# Refining a minibinder against an ArsR-type helix-turn-helix protein

A phenylalanine at the very end of the chain stands out in this binding site: it lies in a loop, while the other site residues belong to helices. The target is an HTH arsR-type domain-containing protein from Enterobacterales, possibly represented here by a single domain.

Target sequence: MHDLSDEFQRANEAQFFLKSISNPSRLLILCALMKTPGLSNSEIATLCGLSVSSTSQYLVKMIDIGILERKKTGKEAHYSIKDERVIEVLTILKKIF

Starting minibinder, 70 residues: SSPEEQQPRASLAFLRAIKSLAAQWDERLAEAGSEEERRRIKAEISRRGRRAFETYKSTMNYLEELEAAQ

Every structure and outcome below is an in silico prediction, with binding judged by a model's score for the interface rather than by experiment.

The binder's first helix runs from target E7, A11 and A14 to target I92 and K95, while its second helix reaches target L18, I96 and the terminal F97. Each trial mutates the template, meaning the best design so far, and is compared with it. Residues belong to the binder unless identified as the target's.

## Trial 1: P8→I + K19→F

This pair is predicted to bind more weakly than the starting design. In the first helix, P8 rests against target A11, N12 and Q15, and K19 forms a salt bridge with target E88. Phenylalanine cannot supply that charge pair, but the variant has no reliable pose to show which mutation matters.

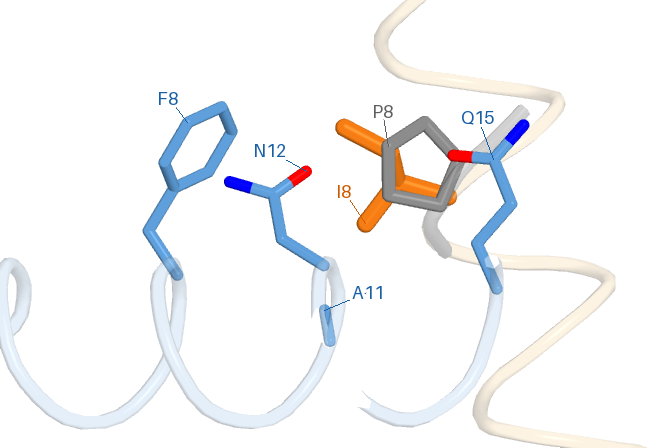
P8→I near target A11, N12 and Q15, with the old side chain gray, the new one orange and target residues blue. These views use one predicted model apiece and draw its polar contacts as dashes; the text goes by what most predictions agree on, which may be fewer bonds.

## Trial 2: P8→W + R50→E

The modelled interface deteriorates. Tryptophan brings a bulky ring to proline's compact spot, while glutamate reverses the charge of a second-helix residue that leans on target F97. Either could be responsible, and the binder's placement is too uncertain to tell.

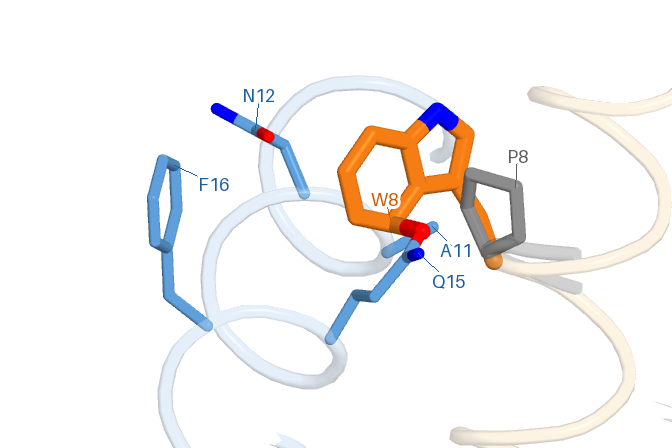
P8→W beside target A11, N12, Q15 and F16.

## Trial 3: L15→E

Glutamate here is inferior by the score. L15, midway along the first helix, lies against target A14 and L18. No dependable complex emerges, but the likely problem is a charge on a nonpolar patch, where it would shed water without gaining a partner.

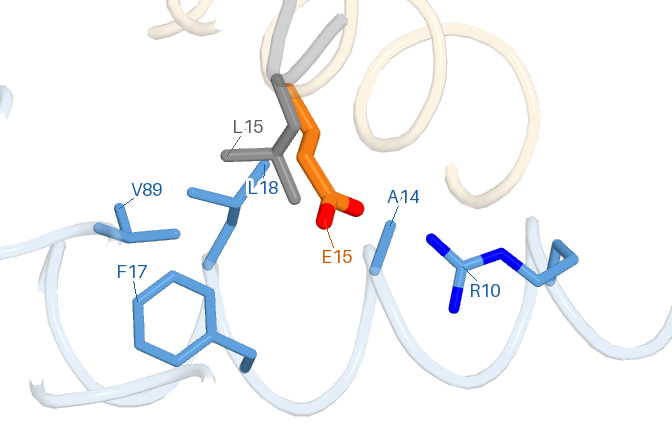
L15→E with target A14, F17, L18 and V89.

## Trial 4: W25→R

The arginine variant is predicted to bind more tightly. Late in the first helix, W25 simply lies against target K95. R25 keeps that contact and adds a hydrogen bond to the lysine's backbone, which plausibly explains the gain despite their like charges. W25→R enters the template.

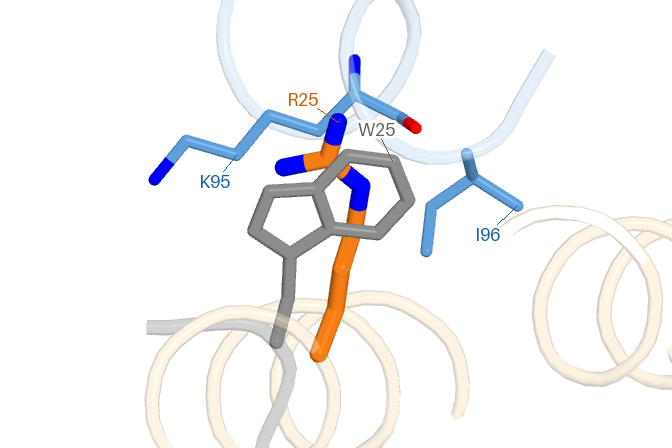
W25→R next to target K95 and I96.

## Trial 5: P8→A + K19→F + Y56→F

By the score, this combination is inferior to the new template. A8 preserves proline's contacts, and F56 touches target L18 as tyrosine did. F19 meets target E88, V89 and I92, but the salt bridge is gone, as is R25's backbone hydrogen bond. Those polar losses may outweigh the added nonpolar contact.

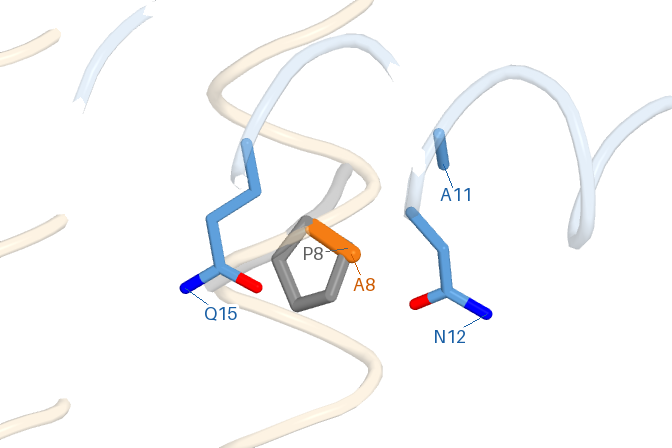
P8→A among target A11, N12 and Q15.

## Trial 6: L15→P + R16→W + L21→F

Predicted binding is far weaker. Proline replaces the leucine on target A14 and L18 and tends to break helices. Tryptophan removes R16's salt bridge with target E7, and phenylalanine enlarges a residue that only grazes target I96. With no trustworthy pose, these effects cannot be separated.

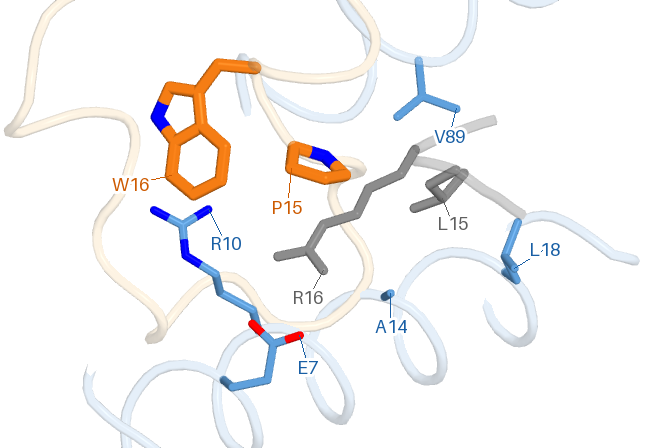
L15→P and R16→W, overlaid on the template's pose, near target E7, R10, A14 and L18.

## Trial 7: P8→A + A22→V + D26→E

The modelled interface deteriorates sharply, although the mutations look mild. A22 sits against target I92, where a branched valine might crowd the fit. D26 pairs with target K95, and glutamate keeps the charge but changes its reach. The model cannot place this variant with confidence, so both explanations remain guesses.

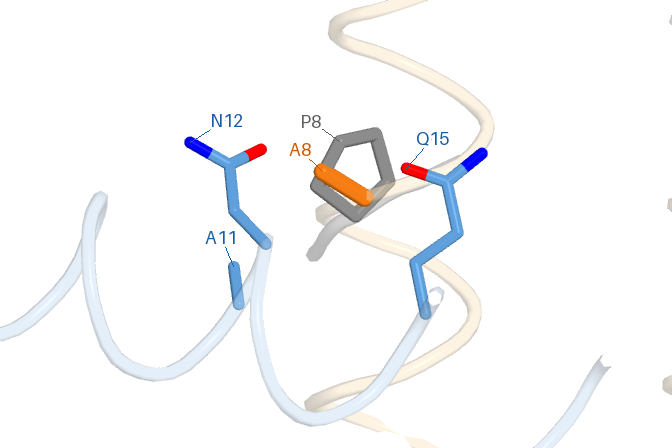
P8→A facing target A11, N12 and Q15.

## Trial 8: R9→Y + L15→H

This variant is far inferior by the score. In the template, R9 touches target F8 from early in the first helix, and L15 covers target A14 and L18. A polar histidine on that patch is a reasonable suspect, given trial 3, though no settled binding mode is available to check.

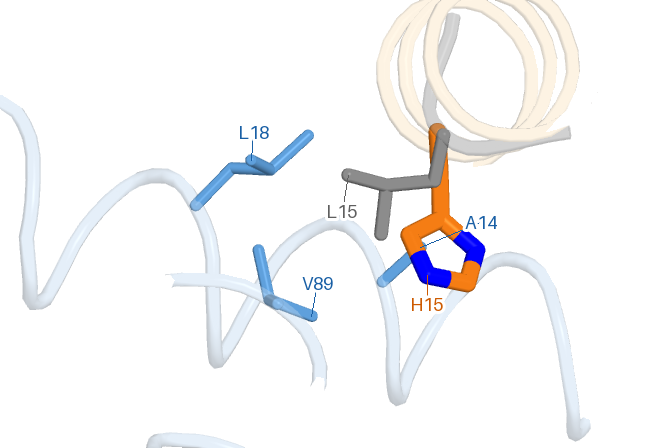
L15→H beside target A14, L18 and V89.

## Trial 9: Q7→H + I18→D

The pair is predicted to bind much more weakly, and its docking is uncertain. Q7 hydrogen-bonds to target Q15, a link histidine may not reproduce. I18 nestles against target I92 and L93, hydrocarbon side chains that offer an aspartate no compensation for burial.

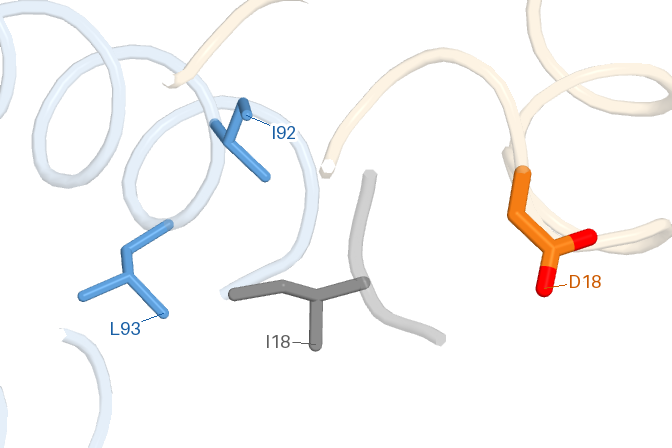
I18→D, superimposed on the template's pose, with target I92 and L93.

## Trial 10: I18→L

The score is essentially unchanged, and the template stays. Leucine trades isoleucine's contacts with target I92 and L93 for target I96 and F97. Elsewhere, E5 meets target F8 and I45 meets target I96, while S46 loses its hydrogen bond to the target I96 backbone. Gains and losses appear to cancel.

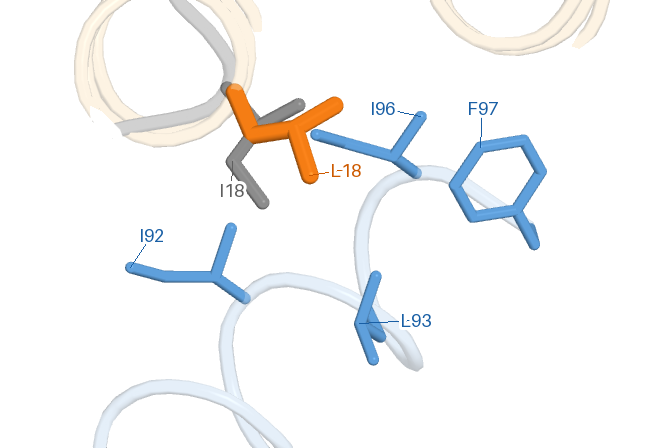
I18→L amid target I92, L93, I96 and F97.

## Trial 11: P8→F + K19→F + D26→E

Here the modelled interface deteriorates severely, leaving no credible pose. The mutations put a ring in proline's place by target A11, remove the charge facing target E88 and lengthen the partner of target K95. K19→F has featured in three unfavorable variants, but always in company, so its own cost is unknown.

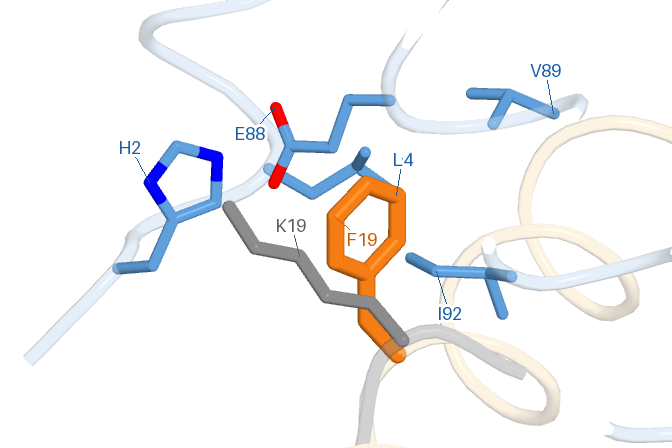
K19→F near target E88, V89 and I92.

## Trial 12: L12→K + L15→F

Binding is predicted to be much weaker. L12 fits against target R10, A11 and A14, so lysine would bring a positive charge close to an arginine. Phenylalanine enlarges L15, one helical turn along. Repulsion and crowding are both possible, but the model finds no convincing arrangement.

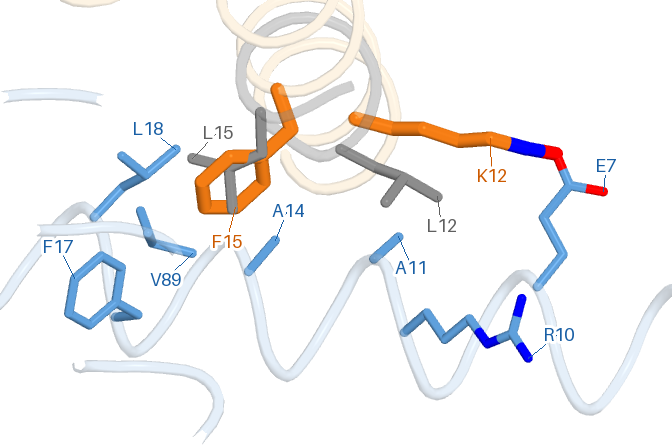
L12→K and L15→F with target R10, A11, A14 and L18.

## Trial 13: R9→I + L12→G + F53→V

The triple mutant is inferior by the score. I9 leaves target F8 and only brushes target A11, while G12, lacking a side chain, hardly reaches target A11 and A14. On the second helix, V53 engages target F97 better than phenylalanine did, and R16 is no longer close to the like charge of target R10. The thinner packing at positions 9 and 12 seems to dominate.

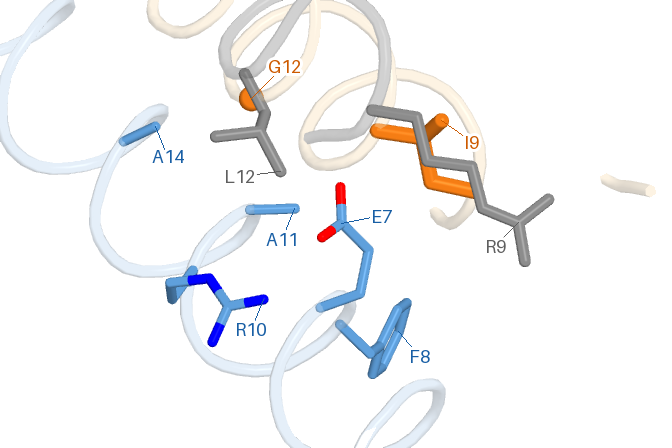
R9→I and L12→G across from target F8, R10, A11 and A14.

## Trial 14: F14→R

This single mutation is predicted to bind far more weakly. F14 lays its ring on target L18 from the first helix. Arginine yields no reliable complex, which suggests that this spot needs nonpolar cover and tolerates charge poorly.

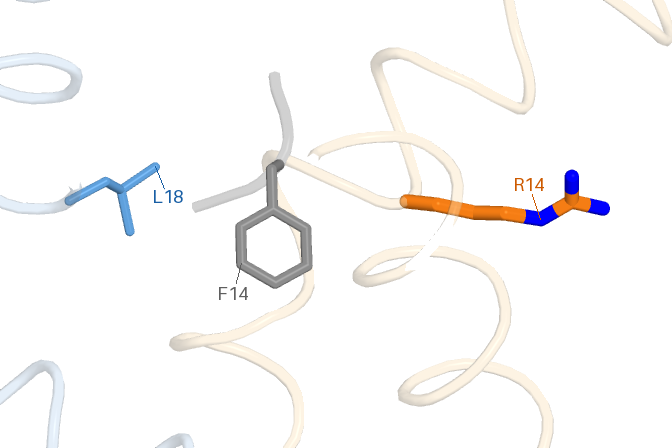
F14→R, placed on the template's pose, beside target L18.

## Trial 15: L15→F

With phenylalanine alone, the modelled interface deteriorates. F15 reaches target V89 but gives up leucine's contacts with target A14 and L18. Hydrophobicity is apparently not enough: considering the glutamate, proline and histidine variants too, this position seems to need leucine's shape as well.

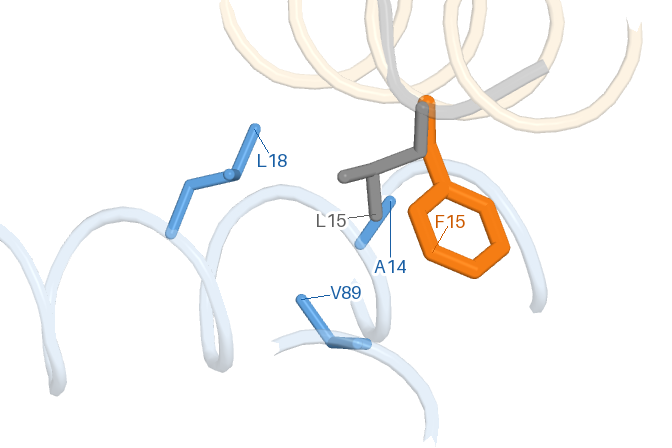
L15→F with target A14, L18 and V89.

## Trial 16: P8→A + R9→F + I18→L

This combination is superior by the score. A8 retains contact with target A11, and F9 spreads across target E7, F8 and A11, where arginine touched only the phenylalanine. L18 again shifts to target I96 and F97, with E5 and I45 joining the interface.

Because I18→L alone was neutral, the gain probably involves the other mutations or their interplay with it. The broader contact of F9 is an attractive explanation, though it is never tested alone. All three pass into the template.

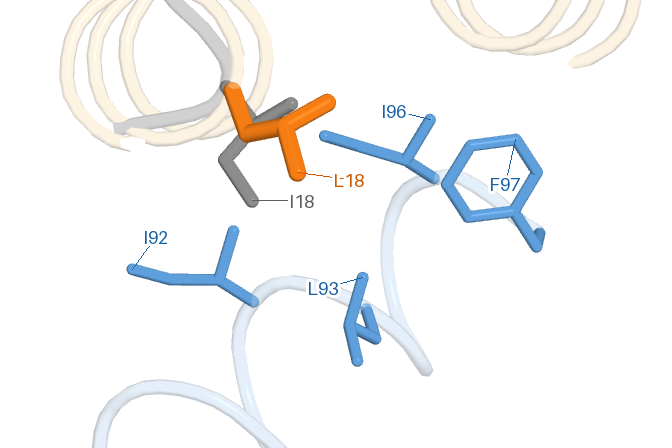
I18→L near target I92, L93, I96 and F97.

## Trial 17: F9→M + K19→I + R50→A

Predicted binding weakens. M9 reaches the same target residues as phenylalanine. I19, however, forfeits the salt bridge with target E88 and scarcely meets target I92, while A50 all but lets go of target F97. These two losses are the likelier causes.

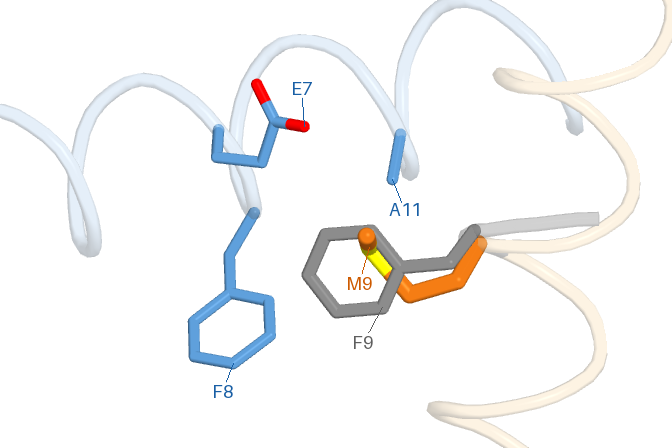
F9→M against target E7, F8 and A11.

## Trial 18: R50→H + F53→L

The modelled interface improves. On the second helix, H50 maintains arginine's contact with target F97, and L53 settles against the same ring, whereas F53 had no steady target contact. Fuller enclosure of the terminal phenylalanine may account for the gain, though neither mutation is isolated. Both are carried forward.

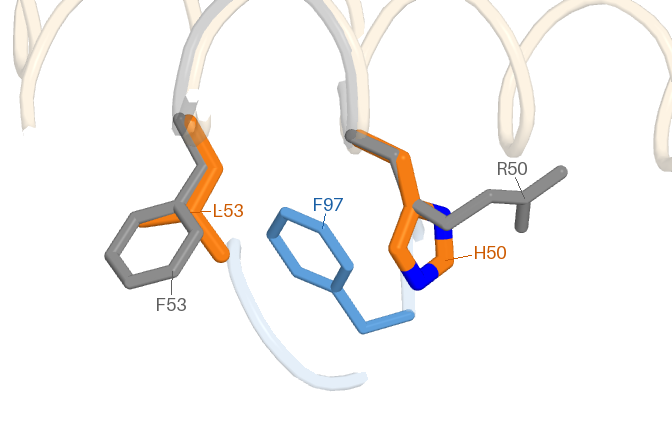
R50→H and F53→L around target F97.

## Trial 19: S11→Y + R16→K + L53→Y

This variant is predicted to bind much more weakly than the template. Tyrosine replaces the small S11, which sits close against target A14 and Q15, and also the leucine on target F97. Lysine keeps R16's charge but may pair differently with target E7. Crowding is plausible, although no well-defined pose supports it.

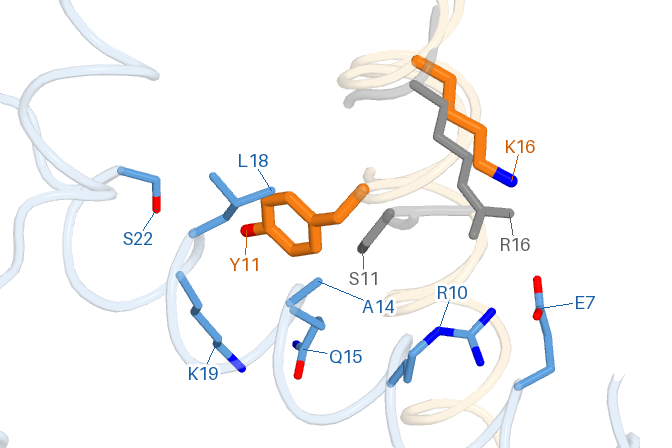
S11→Y and R16→K near target E7, R10, A14, Q15 and L18.

## The resulting design

The best design comes from trial 18 and carries P8→A + R9→F + I18→L + W25→R + R50→H + F53→L. It is far superior to the start by the score, and its interface is predicted with confidence.

Final sequence: SSPEEQQAFASLAFLRALKSLAAQRDERLAEAGSEEERRRIKAEISRRGHRALETYKSTMNYLEELEAAQ

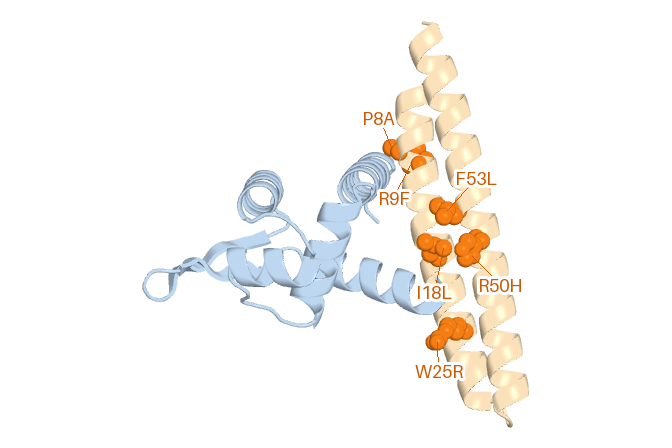
The final complex, with the target pale blue, the binder pale orange and side chains that differ from the start as orange spheres.

## What this target wants from a binder

The predictions favor a nonpolar core along the binder's first helix: L12, F14 and L15 covering target A11, A14 and L18. Single mutations give the clearest evidence here, disfavoring charge at 14 and 15 and an aromatic ring at 15. Nearby, the best design has small side chains at 8 and 11 and a phenylalanine at 9 against target F8.

Toward the target's C-terminus, the favored arrangement surrounds target I96 and F97 with L18, I45, H50 and L53, while a small A22 meets target I92. Position 18 accepts either isoleucine or leucine.

Around this core, the models favor polar partners: Q7 for target Q15, R16 for target E7, K19 for target E88, D26 for target K95 and R25 for that lysine's backbone. Of these, only R25 has a benefit isolated by a single mutation.

Combined mutations give more tentative warnings. They suggest avoiding bulky residues at 8 and 11, glycine or charge at 12, proline at 15, an acid at 18 and the loss of the salt bridge at 19.